# Fitting an antibody to a monooxygenase surface

An arginine sits right beside an aspartate in a loop of the target, an antibiotic biosynthesis monooxygenase from Pseudomonadota. Our binder, an antibody Fv, meets this pair of opposite charges and the loops and helices around it.

Target: MPTTPTIARIWRGRTRRDIADAYEPYLRAEGIPPLEKTALGVQLLREDRDTETWFTTISYWADMQAMTAFTKGEPTKVHHLDRDAEFLIELPERIEIHRILVDRRGLR

Starting design: VH: QVQLVQSGAEVKKPGASVKLSCKASGYTFTSSGANWVRQAPGQGLEWIGRINAFFGTASYAQKFQGRATLTADESTSTAYMELSSLRSEDTAVYFCARFFLDPSGTKKKYWGQGTLVTVSS VL: DIQMTQSPSSLSASVGDRVTITCRASQSSGNMVNWYQQKPGKAPKLLIYAASLLQSGVPSRFSGSGSGTDFTLTISSLQPEDFATYYCQQLGVYHDTFGQGTKVEIK

Co-folded model of the target and the binder:
Amino acid sequence: MPTTPTIARIWRGRTRRDIADAYEPYLRAEGIPPLEKTALGVQLLREDRDTETWFTTISYWADMQAMTAFTKGEPTKVHHLDRDAEFLIELPERIEIHRILVDRRGLR
Amino acid sequence: QVQLVQSGAEVKKPGASVKLSCKASGYTFTSSGANWVRQAPGQGLEWIGRINAFFGTASYAQKFQGRATLTADESTSTAYMELSSLRSEDTAVYFCARFFLDPSGTKKKYWGQGTLVTVSS
Amino acid sequence: DIQMTQSPSSLSASVGDRVTITCRASQSSGNMVNWYQQKPGKAPKLLIYAASLLQSGVPSRFSGSGSGTDFTLTISSLQPEDFATYYCQQLGVYHDTFGQGTKVEIK
């Protein structure tokens, strides 16, 4: 029986448009695997805007306790990748933590 | 205000290992990563590897695969680099470096003072 | 690993000269190239990151340009404190690589 997630952990970061294509593979290689080991699911999203690109990582967790075991401390604290200071226009200050109210993916 | 303080100079014989430390002080870093770079006498900079202590991930230059080991202790804000099977060509100054975002939002890269490792018979 | 070929290996210049140093990557890194200055006995100092972004506190006479595989550091008017060795660094997905350095000497 698959465990249904109740928590979404959301990280957002933005780069200049001209370095986004270098950041995406770095984020795939360094940022995603640790989440894949422990989360119920992981999505990496990209939105290209006029002058910048936004990346969003959403990880899904059974409950707050499962997510806190991963974070090893303050649940909203951002754990930056080594190069985030070089890639990101600004370093995000907090992680968004959302309770999942509806999760109906794969409809239709 | 922010300092990276590295452990002291080492003298080693060929075949030995050395473990160097790099402690951050003065301000809480916003990044868990540390980079290690060395410079042999009269030579250029050579990247050894990097570690992200929170994620437990490390990457190494191909030349150092199997000989270098990077670790970190986030509770003490200290990064470590161990190099095994030392040879005379490992004689160099070893630097650690970390990016930091100060309270004003300014991104800065900080370097330790360097640690001389001398490998000689 | 990506290779970085830096040129020239050394140059002589006078105060006030425009100095240009180039780096060529063996393959594209998506413009993740840093430039450093190093004086004898000191740790390197970051000048330029992401090919063209000036590090805080670095004088505006320093600039970076280039994309793809070819990158340039320019010092528009050389000052006495600029006599040093300069390095480029490519930041790859897993691995970084320094160029071999360019020594900028007086005269």

All complexes here are computer models, and the binding outcomes drawn from them are predictions, not measurements.

Binder residues carry the prefix VH or VL and are numbered sequentially along each chain. Unprefixed residues, such as that D82 and R83 pair, belong to the target. Each variant is built on and compared with the working design, the best so far.

## 1. VH F99G

In CDR-H3, VH F99 packs against A85 and E86. What happens when glycine replaces it?

Result: The variant underperforms in silico. VH G99 makes no steady contact, and VL N34 loses its hydrogen bond to E86. The ring probably both covers this helix and steadies neighboring interactions.

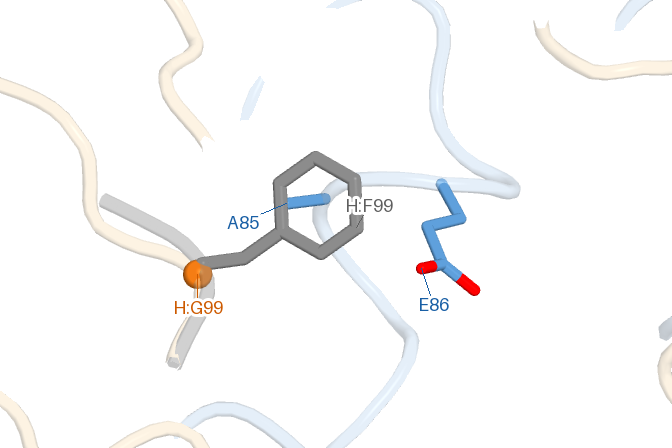
VH F99G near A85 and E86, with the old side chain gray, the new one orange and target residues blue. In every panel, a dashed line is a polar contact in that particular model; the text goes by what most predictions agree on, which may be fewer bonds.

## 2. VH G33V

VH G33, in CDR-H1, only grazes D82. How does valine fare here?

Result: Binding is predicted to weaken, although VH V33 packs on L81 and D82. A branched, nonpolar group may crowd the aspartate's carboxylate without offering it a polar partner.

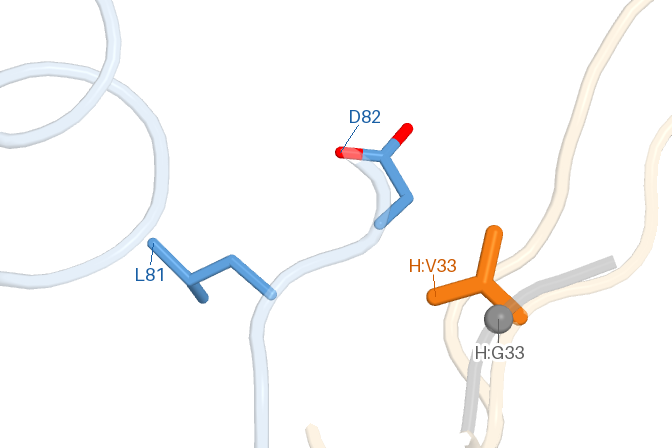
VH G33V beside L81 and D82.

## 3. VH R50Y

VH R50, in CDR-H2, forms a salt bridge with E30 and packs on D82, but lies near the like charge of R83. What does a neutral tyrosine do?

Result: This variant is expected to be a far weaker binder. Its placement on the target is too uncertain to read contacts from. Pairing with the acidic residues probably outweighs any repulsion from R83.

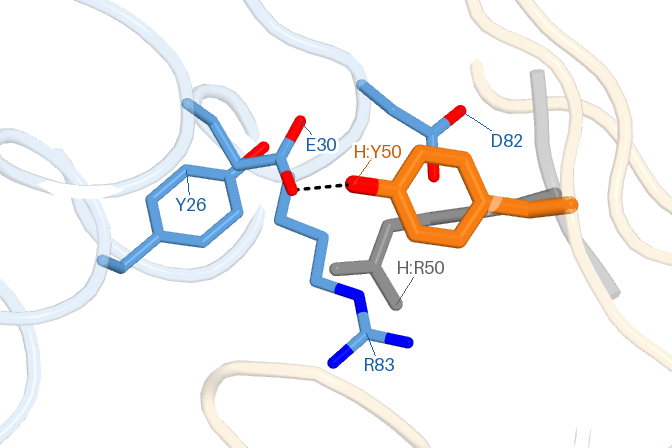
VH R50Y with Y26, E30, D82 and R83.

## 4. VH F55R

VH F55, also in CDR-H2, rests on hydrophobic P34, F70 and L81. How does arginine compare?

Result: Predicted binding is about the same, and the working design stays. VH R55 merely brushes P34, H79 and L81. VH R50 shifts its packing from D82 to R83, VH F54 leaves T71, and VL V93 reaches Y26. These rearrangements may offset the lost ring.

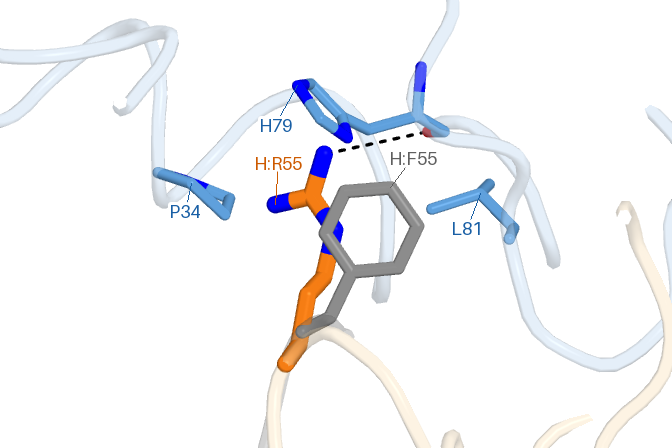
VH F55R near P34, H79 and L81, with the old binder laid onto the new pose.

## 5. VL L91I+V93I+Y94V

In CDR-L3, VL L91 packs on R83, VL V93 on P25 and VL Y94 on A29. What follows when all three change?

Result: The variant performs comparably in silico and is set aside. Both isoleucines keep their predecessors' partners, while VL V94 only skims R83. Added packing, of VH R50 on R83 and VL M32 on I19, may balance the loss at A29.

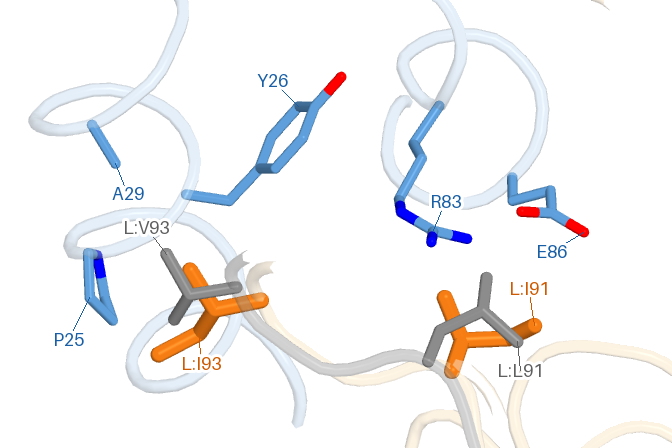
VL L91I and VL V93I near P25, A29 and R83.

## 6. VH K107F

VH K107, in CDR-H3, hydrogen-bonds to the backbones of A85 and L88 and packs on A85. What does phenylalanine make of this spot?

Result: No real change in binding is predicted, so lysine stays. VH F107 packs on A85 and L91, and VL N31 gains a hydrogen bond to D18. These gains plausibly pay for the lost backbone bonds.

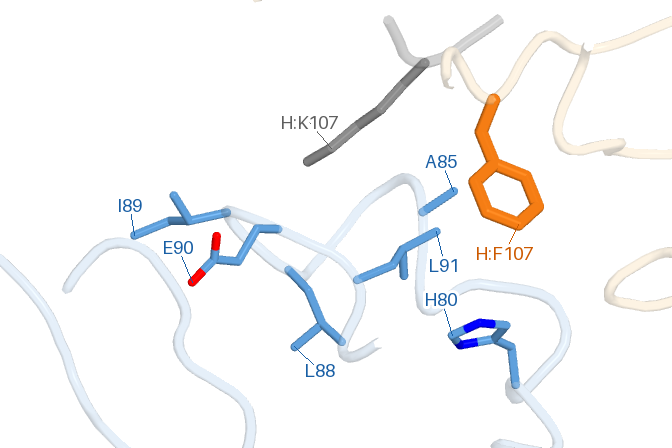
VH K107F beside A85, L88 and L91.

## 7. VL Y94H

VL Y94 lies against A29 on a target helix. How does histidine's smaller, polar ring do?

Result: The variant is expected to bind about as well and is not kept. VH and VL otherwise gain little beyond VL M32 packing on I19, while VL H94 trades A29 for a hydrogen bond to E30. The position seems permissive.

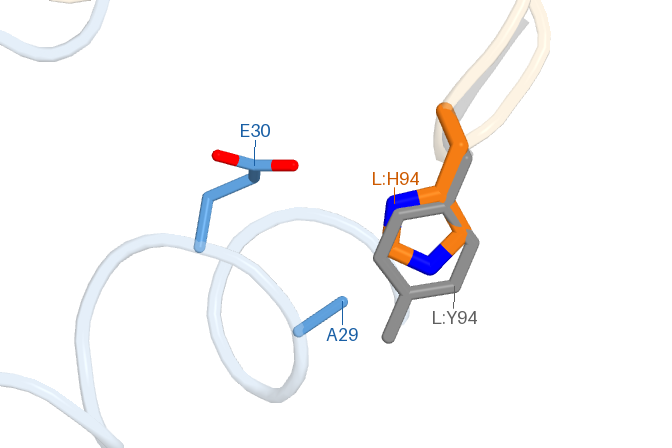
VL Y94H next to A29 and E30.

## 8. VH S31N+S32L+T106I

In CDR-H1, VH S31 lightly touches H80 and L81, and VH S32 grazes H80. VH T106, in CDR-H3, has no steady partner. What comes of enlarging all three?

Result: The variant outperforms in silico and becomes the working design. VH L32 packs on H80 and D82, while VH N31 and VH I106 make no lasting contact. VH R50 also packs on R83, and VL M32 on I19. Leucine is a plausible contributor, but the three substitutions cannot be separated.

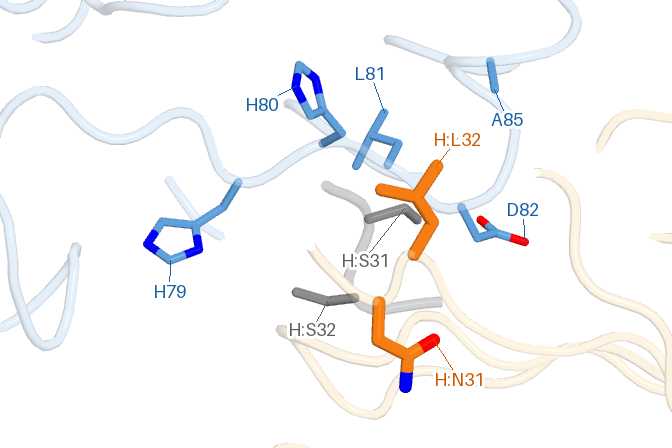
VH S32L and VH S31N near H80, L81 and D82.

## 9. VH L32V + VL S52F+G92S

VH L32 now covers H80 and D82. VL S52, in CDR-L2, brushes R16, and the backbone of VL G92 hydrogen-bonds to R83. How does this combination fare?

Result: It is predicted to weaken binding greatly. VL F52 packs on D18 and VL S92 keeps the backbone bond, but VH V32 loses steady contact. VL N31 drops its bond to the D18 backbone, and VL M32 leaves E86. Losses on both chains may add up, with no single cause identifiable.

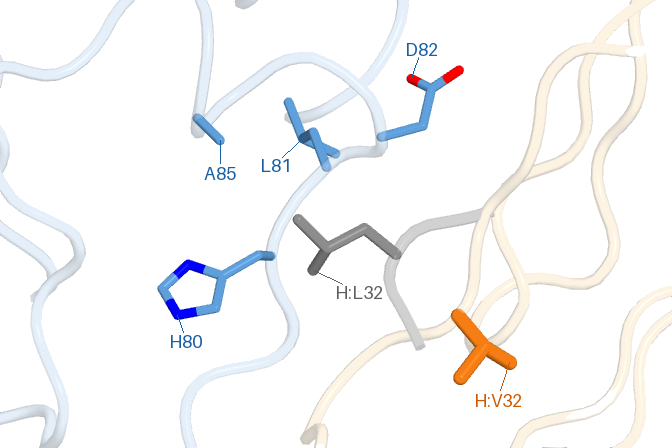
VH L32V near H80 and D82.

## 10. VH G33D+I51F + VL S29N

VH G33 and VH I51 each graze D82, while VL S29, in CDR-L1, just reaches A22. What do bigger side chains bring?

Result: The variant underperforms badly in silico. VH D33 presses its negative charge against D82, VH F51 finds no steady partner, and VL N29 still grazes A22. VH L32 leaves H80, and F70 passes from VH F55 to VH F54. Repulsion is a likely factor, though untested alone, and valine's earlier result suggests that position 33 is cramped too.

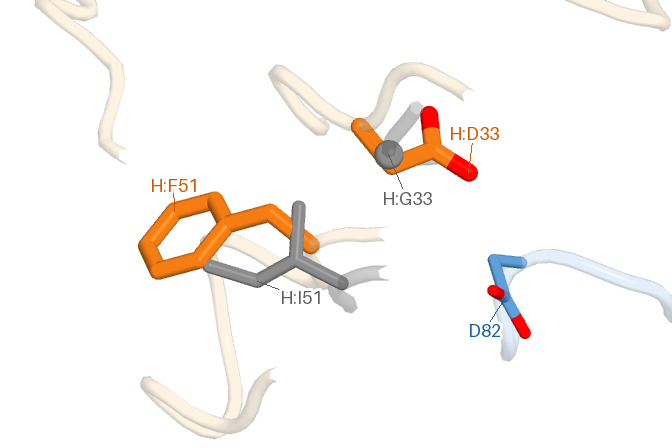
VH G33D and VH I51F around D82.

## 11. VL N31H

In the working design, VL N31 in CDR-L1 hydrogen-bonds to both the backbone and side chain of D18. How does histidine serve?

Result: A weaker binder is expected. VL H31 keeps the backbone bond and packs on D18 and I19, but loses the side-chain bond. The compact amide apparently fits this aspartate better.

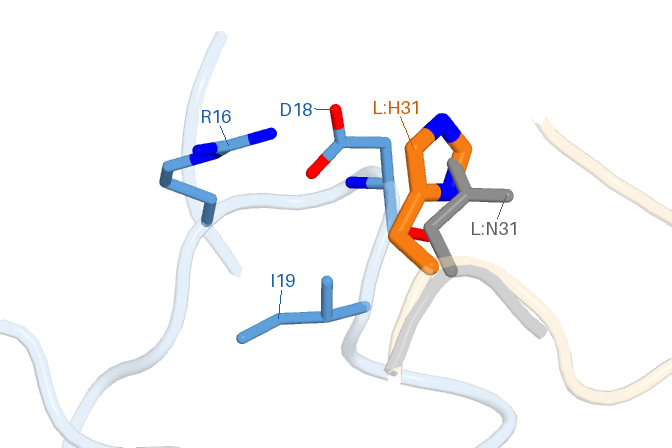
VL N31H beside D18 and I19.

## 12. VH F55N

VH F55 still lies on P34, F70 and L81. What about asparagine here?

Result: Predicted binding weakens sharply. VH N55 abandons the patch and barely reaches E30, and VH R50 stops packing on D82. Arginine's long carbon chain may have offered some cover that a short amide cannot.

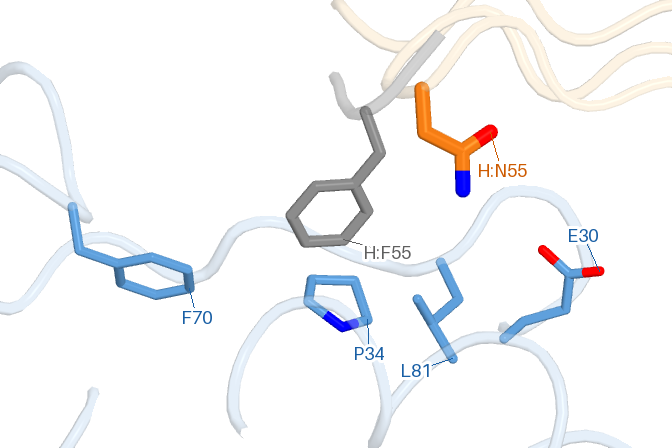
VH F55N with E30, P34, F70 and L81.

## 13. VH L32I

VH L32 packs on H80 and D82. What does its isomer, isoleucine, do?

Result: The two are about level in silico, and leucine remains. VH I32 only brushes H80 and L81, so leucine's particular contacts seem dispensable. That cautions against crediting them for the eighth variant or blaming their loss for the ninth.

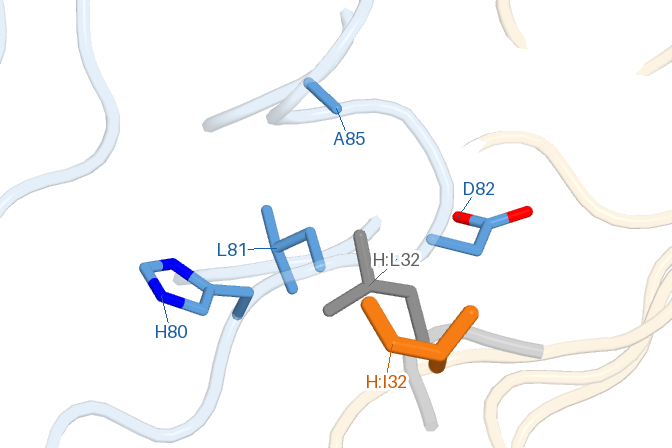
VH L32I near H80, L81 and D82.

## 14. VH F99W

VH F99 sits against A85 and E86. How does the larger tryptophan fit?

Result: The substitution is predicted to strengthen binding and joins the working design. VH W99 keeps both packing contacts and adds a hydrogen bond to E86. Indole offers a broad face plus an NH donor, which likely explains why it surpasses phenylalanine where glycine falls short.

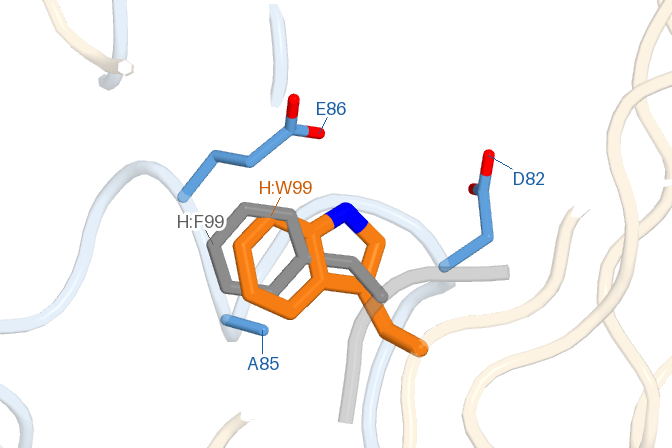
VH F99W against A85 and E86.

## 15. VH T57Y

VH T57, in CDR-H2, has only glancing contact with E30. What difference does tyrosine make?

Result: Expected binding hardly moves, and threonine stays. VH Y57 packs on P34, but the contacts do not explain why this earns nothing.

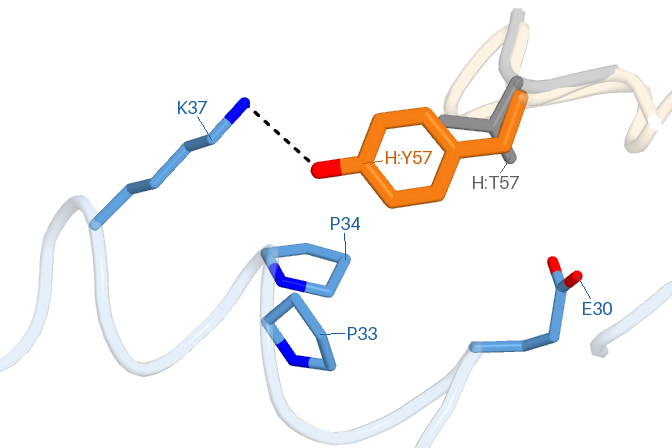
VH T57Y near E30 and P34.

## 16. VL Y49A

The framework residue VL Y49 packs on E86. What happens when it shrinks to alanine?

Result: The variant roughly matches the working design in silico and is not adopted. VL A49 only grazes R16, and VL N31 loses its side-chain bond to D18. Compensation may come from VH K109 forming a salt bridge with E86, VH K107 packing on L91 and VL A50 packing on I19.

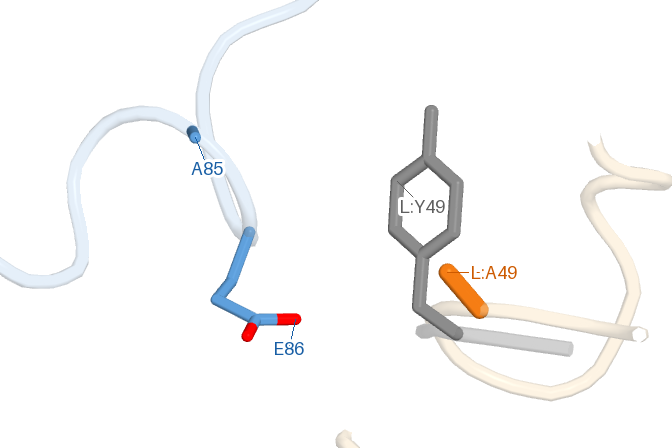
VL Y49A near A85 and E86.

## 17. VL Y49T+L91F+G92Y

VL Y49 contacts E86, while VL L91 and the backbone of VL G92 hold R83. How does the interface take these three substitutions?

Result: A much weaker binder is expected. VL F91 packs on R83 and F87, but VL T49 and VL Y92 have no steady partners. VH F55 leaves F70 and VL N31 loses the D18 backbone, despite new packing of VH K107 on L91 and VL Y94 on E30. Since alanine was tolerated at VL 49, the two new rings may be distorting CDR-L3, though neither was tested alone.

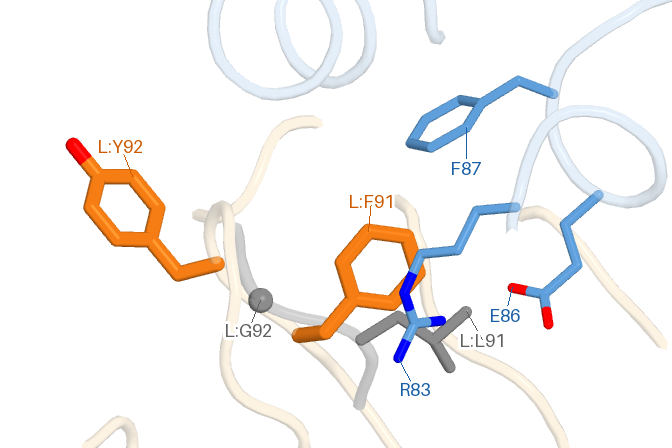
VL L91F and VL G92Y near R83, E86 and F87.

## What this target wants

The best design carries VH S31N+S32L+F99W+T106I. It is expected to be a far stronger binder than the start, and its interface is modeled with confidence.

Final design: VH: QVQLVQSGAEVKKPGASVKLSCKASGYTFTNLGANWVRQAPGQGLEWIGRINAFFGTASYAQKFQGRATLTADESTSTAYMELSSLRSEDTAVYFCARWFLDPSGIKKKYWGQGTLVTVSS VL: DIQMTQSPSSLSASVGDRVTITCRASQSSGNMVNWYQQKPGKAPKLLIYAASLLQSGVPSRFSGSGSGTDFTLTISSLQPEDFATYYCQQLGVYHDTFGQGTKVEIK

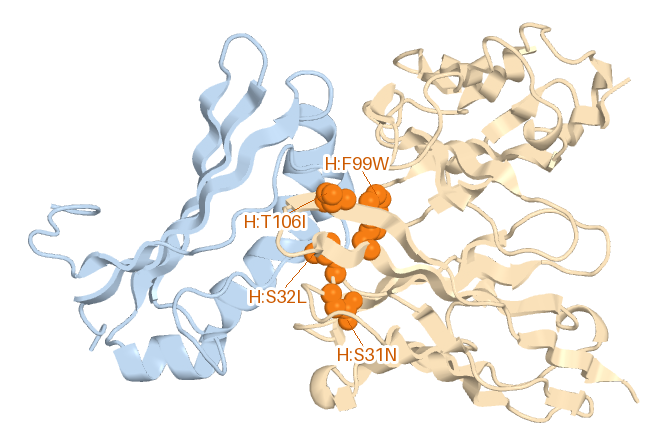
The final complex, with the target pale blue, the binder pale orange and changed side chains as orange spheres.

The predictions favor arginine at VH 50, bridging E30 and D82, and tryptophan at VH 99, covering A85 and donating a hydrogen bond to E86. They favor a large side chain at VH 55 over P34, F70 and L81, and asparagine at VL 31 facing D18. Leucine and isoleucine serve about equally at VH 32. In the final model, R83 is held by packing from VL L91, the backbone of VL G92 and a salt bridge with VL D96, an acid never varied here. VL 49, VL 94, VH 57 and VH 107 tolerate some change.

The models argue against giving up glycine at VH 33 beside D82, removing the charge at VH 50, shrinking VH 99 or putting a short polar residue at VH 55. More tentatively, they disfavor bulky rings at VL 91 and VL 92 together. An added contact seems to help only when its chemistry suits the target residue it meets.